# Side-chain choices in a minibinder for rice germin-like protein 12-4

The target is the cupin type-1 domain of putative germin-like protein 12-4 from Oryza sativa subsp. japonica.

Target sequence: ANLDKPMDTTKSKAGSNVTLINVMKLAGLNTLSISMARIDYAPKGQNPPHTHPRATEILTVLEGSLYVGFVTSNQANRENKLFTKTLNKGDVFVFPQGLIHFQFNPSYDKPAVAIAALSSQNPGAITIANAVFGSHPPISDDVLAKAFQVDKKAMD

Starting minibinder, 67 residues: SSERAELLLMIVIDALETLNSSKPDLKLIRAIINMTERKMRRYGASDIAYILLEAAKERIDEAERRQ

Computed backbone of the complex, before any changes:
Amino acid sequence: ANLDKPMDTTKSKAGSNVTLINVMKLAGLNTLSISMARIDYAPKGQNPPHTHPRATEILTVLEGSLYVGFVTSNQANRENKLFTKTLNKGDVFVFPQGLIHFQFNPSYDKPAVAIAALSSQNPGAITIANAVFGSHPPISDDVLAKAFQVDKKAMD
Amino acid sequence: SSERAELLLMIVIDALETLNSSKPDLKLIRAIINMTERKMRRYGASDIAYILLEAAKERIDEAERRQ
Repeated sequence: ANLDKPMDTTKSKAGSNVTLINVMKLAGLNTLSISMARIDYAPKGQNPPHTHPRATEILTVLEGSLYVGFVTSNQANRENKLFTKTLNKGDVFVFPQGLIHFQFNPSYDKPAVAIAALSSQNPGAITIANAVFGSHPPISDDVLAKAFQVDKKAMD
Repeated sequence: SSERAELLLMIVIDALETLNSSKPDLKLIRAIINMTERKMRRYGASDIAYILLEAAKERIDEAERRQ
């Protein structure tokens, strides 16, 4: 794909659109264990919480601003820490392999654009919302209610 | 903390925006949003968390109207 062309993100369900560099069109990528993407974010759009099981990701902002972060694995006190930053044009951020991470464009009226490189030609992805709320068959309400510490009767 | 609220709200917004055809459990998602809002108001939250809360409420209201 041609990474210098903007994409219309206003019709994306998540408010972002990822354009991958096709590894088949860059034959050397299969042997170099890297991949690259351009991400376009509509105002208030997100690349939602997800993981890359097989890659670390480095990201830089080309246009606009992005609120980004990642969540650690469980710490010794059984707490997870969130590391966040607001990135402006030219700023860089790293999302360690396997960790839940995200990007969010908090602007109401300005798009954002980022370029990312990943340390695998096959990073994989698990989108947390799809896994938790969209699996087939679904995870039972009892399991999810306990996981999120909500009372099912209060839901009525 | 404010950071947990942000993450949960991003997750539920994504579910509401992208899983309509899968018909996610809106009562459960509403409960998560309400619990998150209560914690934000009791313990404090960032401006980003409140932007996300507004968006989550808009999305869940819209989803409930379609059911």

The site is largely hydrophobic. Binder helix 1 crosses target P49, Y67 and F102 and reaches F133. Helix 2 lies against target F133, F148 and V150, near the acidic D141, while helix 3 covers target F104.

All structures and binding changes here are a computational model's predictions, not observations. Each variant is compared with its parent, the best design so far, and replacements always refer to the binder.

## Helix 2 and its neighbor, helix 3

Is the I32->M variant predicted to bind the target worse?

Result: Yes, worse, so the parent stays. Both side chains rest against target F133 and F148. Flexible methionine may fit this aromatic surface less snugly than a branched residue. Elsewhere, contacts are both gained and lost, including that of binder I51 with target F104, which disappears.

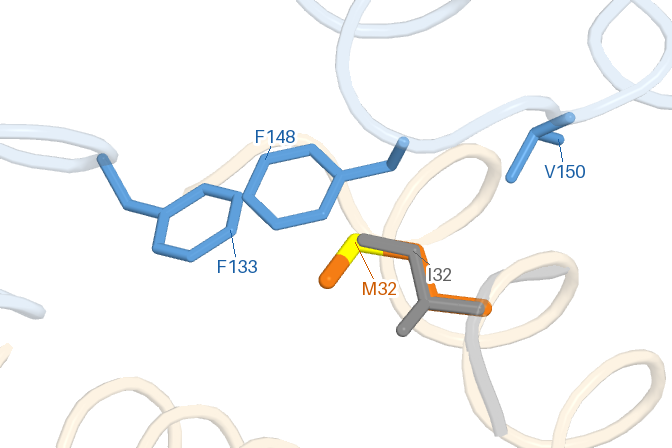
I32->M beside target F133, F148 and V150, with the old side chain gray, the new one orange and target residues blue. Only one of the repeated predictions is pictured each time, with dashes for its possible hydrogen bonds; the discussion ignores those that don't recur across predictions.

Does K27->R + I51->M leave predicted binding increased, decreased or unchanged?

Result: Increased, and this variant becomes the parent. Binder K27 only grazes target M155 and D156, whereas arginine forms a salt bridge with D156. On helix 3, methionine keeps isoleucine's contact with target F104 and extends to P106 and Y108. Either replacement could help, and this comparison cannot separate them.

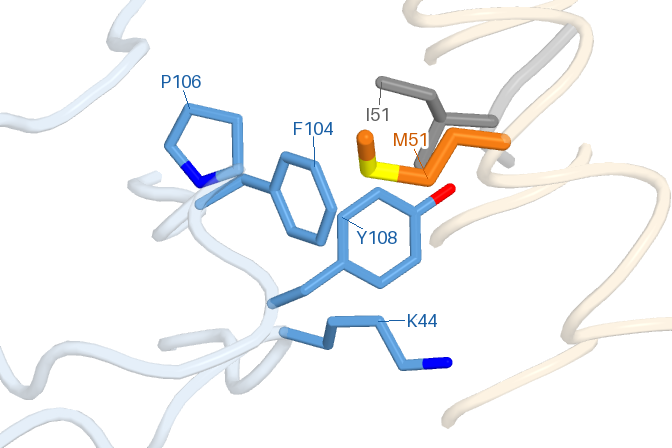
I51->M with target K44, F104, P106 and Y108.

Will P24->G let the binder engage the target more strongly in the model?

Result: Yes, slightly more strongly, and G24 is carried forward. The proline in helix 2 just brushes target F133, and glycine has no lasting partner. A hydrogen bond from binder S22 to target H136 also disappears, so the contacts do not explain the gain.

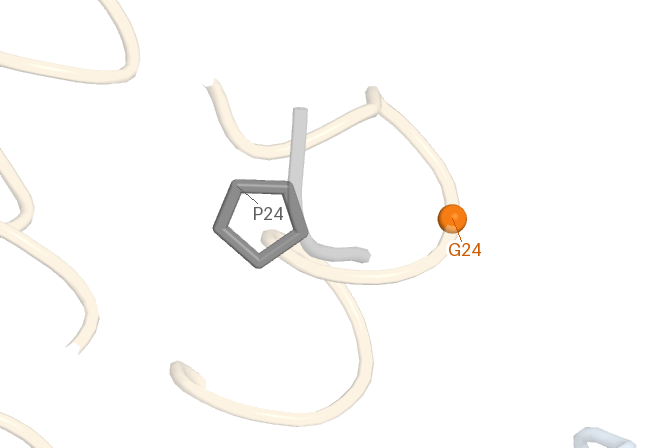
P24->G, with the old binder laid onto the new pose and no target residue near enough to draw.

## Helix 1 across the target's prolines

Is the D14->E variant expected to bind worse?

Result: No, about equally, and D14 stays. Either acid lies against target P48 and A129. Glutamate's extra methylene adds reach but finds no new partner.

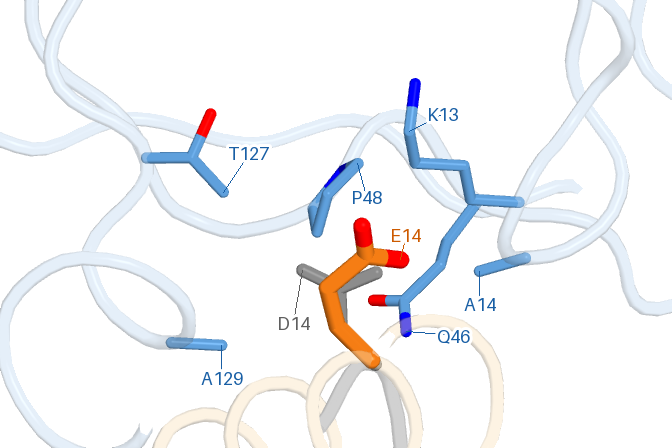
D14->E among target K13, A14, Q46, P48, T127 and A129.

Is modelled binding increased, decreased or unchanged by M10->N + I32->M?

Result: Greatly decreased, and neither replacement is kept. Binder M10 lies against target Q46, P49 and F102, with a backbone hydrogen bond to Q46. The shorter, polar asparagine hydrogen-bonds to Q46 but packs only against P49. Binder M32 still meets target F133 and F148, while binder I11 and L19 lose contacts. Because I32->M alone costs less, albeit in an earlier parent, lost hydrophobic packing at position 10 probably adds to the damage.

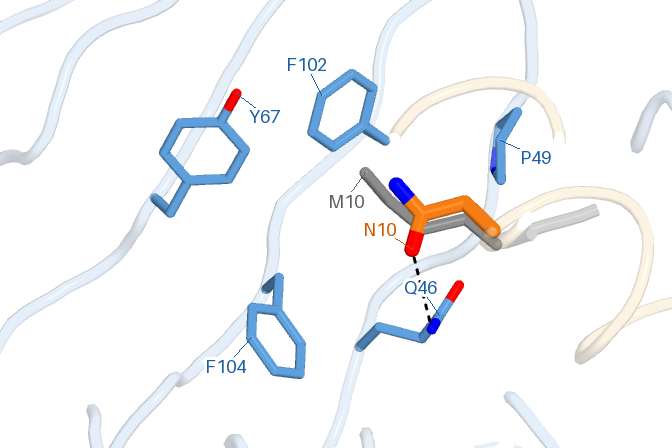
M10->N with target Q46, P49, Y67, F102 and F104.

## Helices 2 and 3 at target V150, D141 and F104

Will A31->D give stronger predicted engagement?

Result: No, slightly weaker, so A31 stays. Both residues touch target V150, but aspartate brings a charge to this nonpolar spot, which may carry a small desolvation cost. Binder M35 also loses its contact with V150.

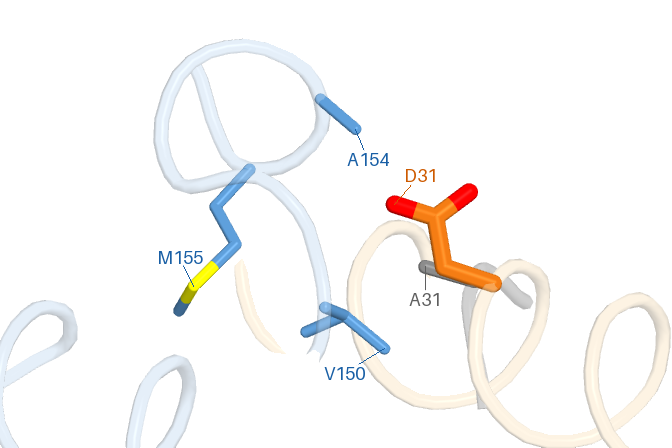
A31->D near target V150, A154 and M155.

Is the R27->K + M51->V variant going to bind worse in the model?

Result: No, about equally, and the parent stands. In this parent, binder R27 touches target M155 and hydrogen-bonds to its backbone; lysine keeps only the packing. Valine gives up target P106 and Y108 but holds F104, suggesting that methionine's extra reach is dispensable.

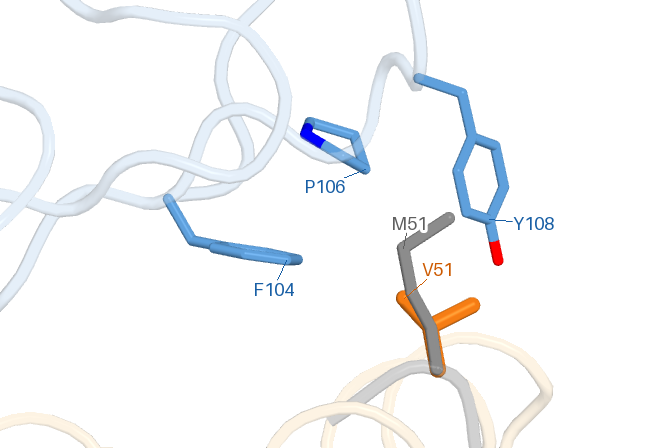
M51->V beside target F104, P106 and Y108.

How should predicted binding after D25->K + R27->K + M51->I be classified: increased, decreased or unchanged?

Result: Essentially unchanged, and none is adopted. Binder D25 sits near the like charge of target D141. Lysine turns this into a salt bridge, hydrogen-bonds to the target's I139 backbone and touches L144. Meanwhile, binder K27 lacks arginine's hydrogen bond to target M155, and I51 loses target P106. Gains and losses may cancel, or the new salt bridge may be worth little.

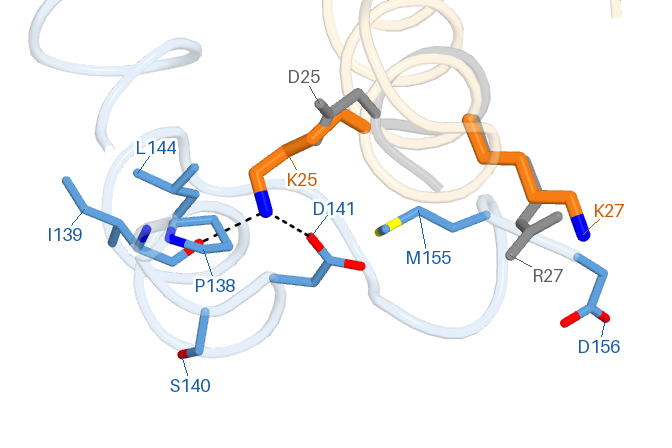
D25->K + R27->K with target residues including I139, D141, L144, M155 and D156.

Is E3->Q + I32->L + M51->I expected to let the binder engage more strongly?

Result: No, about as strongly, so the parent is retained. Binder position 3 touches target L82 with or without its charge. Leucine at 32 keeps target F148 and trades F133 for V150, while isoleucine at 51 keeps target F104 and trades P106 and Y108 for K44. These conservative replacements seem to redistribute packing without improving it.

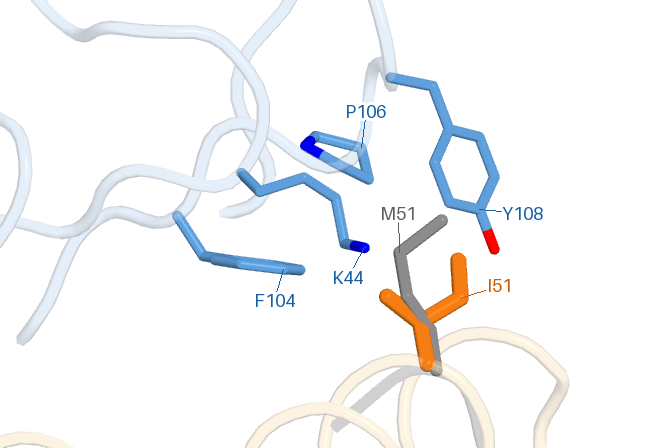
M51->I with target K44, F104, P106 and Y108.

Is the D25->R + M51->I + A55->I variant predicted to bind worse?

Result: No, better, and it becomes the parent. Arginine replaces the like-charge pairing at target D141 with a salt bridge, lies against F133, and hydrogen-bonds to the backbones of F133 and I139. Binder A55 has no stable partner, but the larger isoleucine reaches target K44 and F104. Binder I51 retains only target F104. The new contacts point to positions 25 and 55, though neither is tested alone.

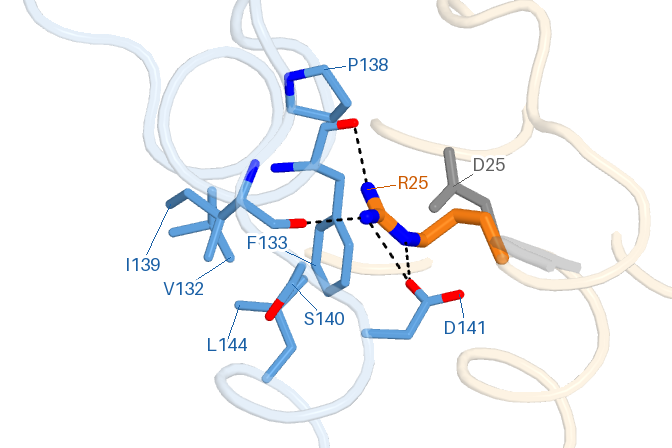
D25->R with target residues including F133, I139, D141 and L144.

## The edges near target M155 and K13

Does R27->K alone leave computed binding increased, decreased or unchanged?

Result: Effectively unchanged, and R27 stays. Arginine now only skims target M155 and D156, while lysine rests on M155. The salt bridge seen earlier at this position is apparently not a fixed feature of the interface.

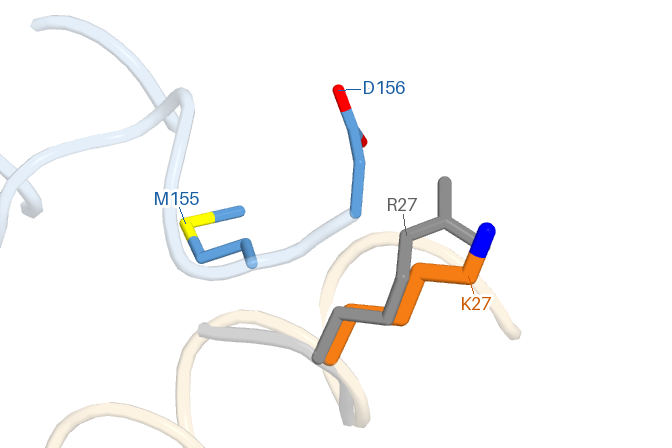
R27->K beside target M155 and D156.

Will E17->Y strengthen modelled engagement?

Result: No, it is about as strong, and E17 stays. Glutamate makes only glancing contact with target K13 and A14, whereas tyrosine's ring lies against both. Binder T18 loses target K13, however, so there may be little net gain on this loop.

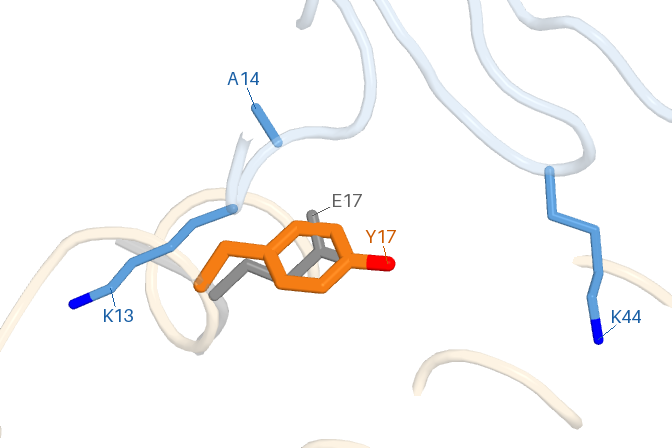
E17->Y near target K13, A14 and K44.

Is the L28->I + A31->D variant expected to bind worse?

Result: No, about equally, and the parent is kept. Binder L28 touches target D141, L144, A145 and M155; isoleucine retains only D141. Aspartate at 31 meets target V150 and M155, which alanine scarcely reaches in this parent. The contacts do not clearly explain why this pair is tolerated when A31->D alone is slightly unfavorable in an earlier parent.

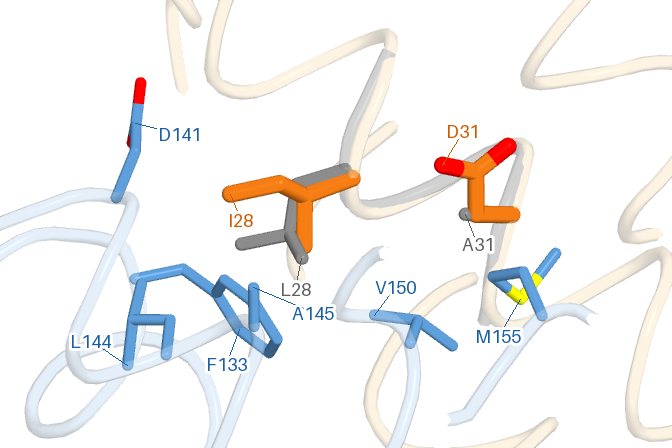
L28->I + A31->D among target F133, D141, L144, A145, V150 and M155.

With A31->I, is predicted binding increased, decreased or unchanged?

Result: About unchanged, so alanine remains. Isoleucine's bulk brings it against target V150, A154 and M155, but neighboring binder I32 loses target F133. Packing gained at one position may be paid for at the next.

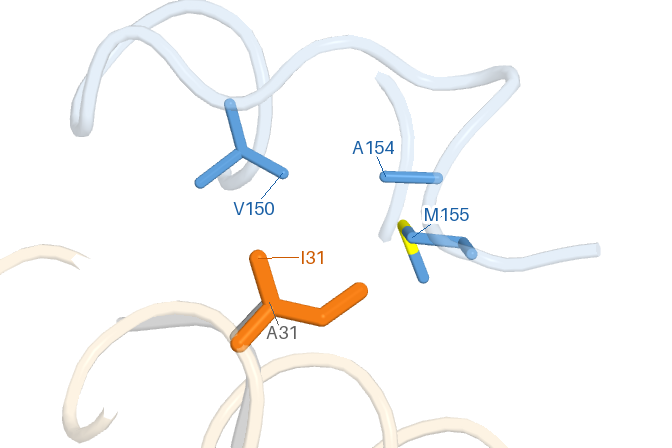
A31->I beside target V150, A154 and M155.

## The whole interface

The best design carries P24->G + D25->R + K27->R + A55->I, with position 51 back at its starting isoleucine. It is predicted to bind far better than the start, and its interface is modelled with confidence.

Final sequence: SSERAELLLMIVIDALETLNSSKGRLRLIRAIINMTERKMRRYGASDIAYILLEIAKERIDEAERRQ

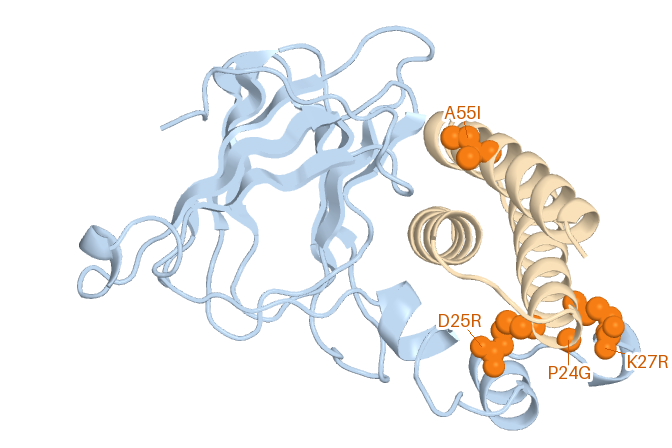
The final complex, with the target pale blue, the binder pale orange and side chains that differ from the start as orange spheres.

The predictions favor a hydrophobic face spanning all three helices. Binder L7, M10 and I11 together cover target P49 and F102; I11, I29 and I32 gather around target F133; and I51, L52 and I55 meet target F104. Several of these positions are never varied, so their roles rest on modelled contacts alone.

The preferred side chains are a long nonpolar one at binder position 10, a branched aliphatic one at 32, and arginine at 25, facing target D141, combined with isoleucine at 55. Glycine at 24 is slightly favored. Position 51 accepts several hydrophobic residues and position 27 either lysine or arginine, while extra bulk at 17 or 31 brings no predicted benefit. The choices to avoid are methionine at 32, especially together with asparagine at 10, and, more tentatively, aspartate at 31.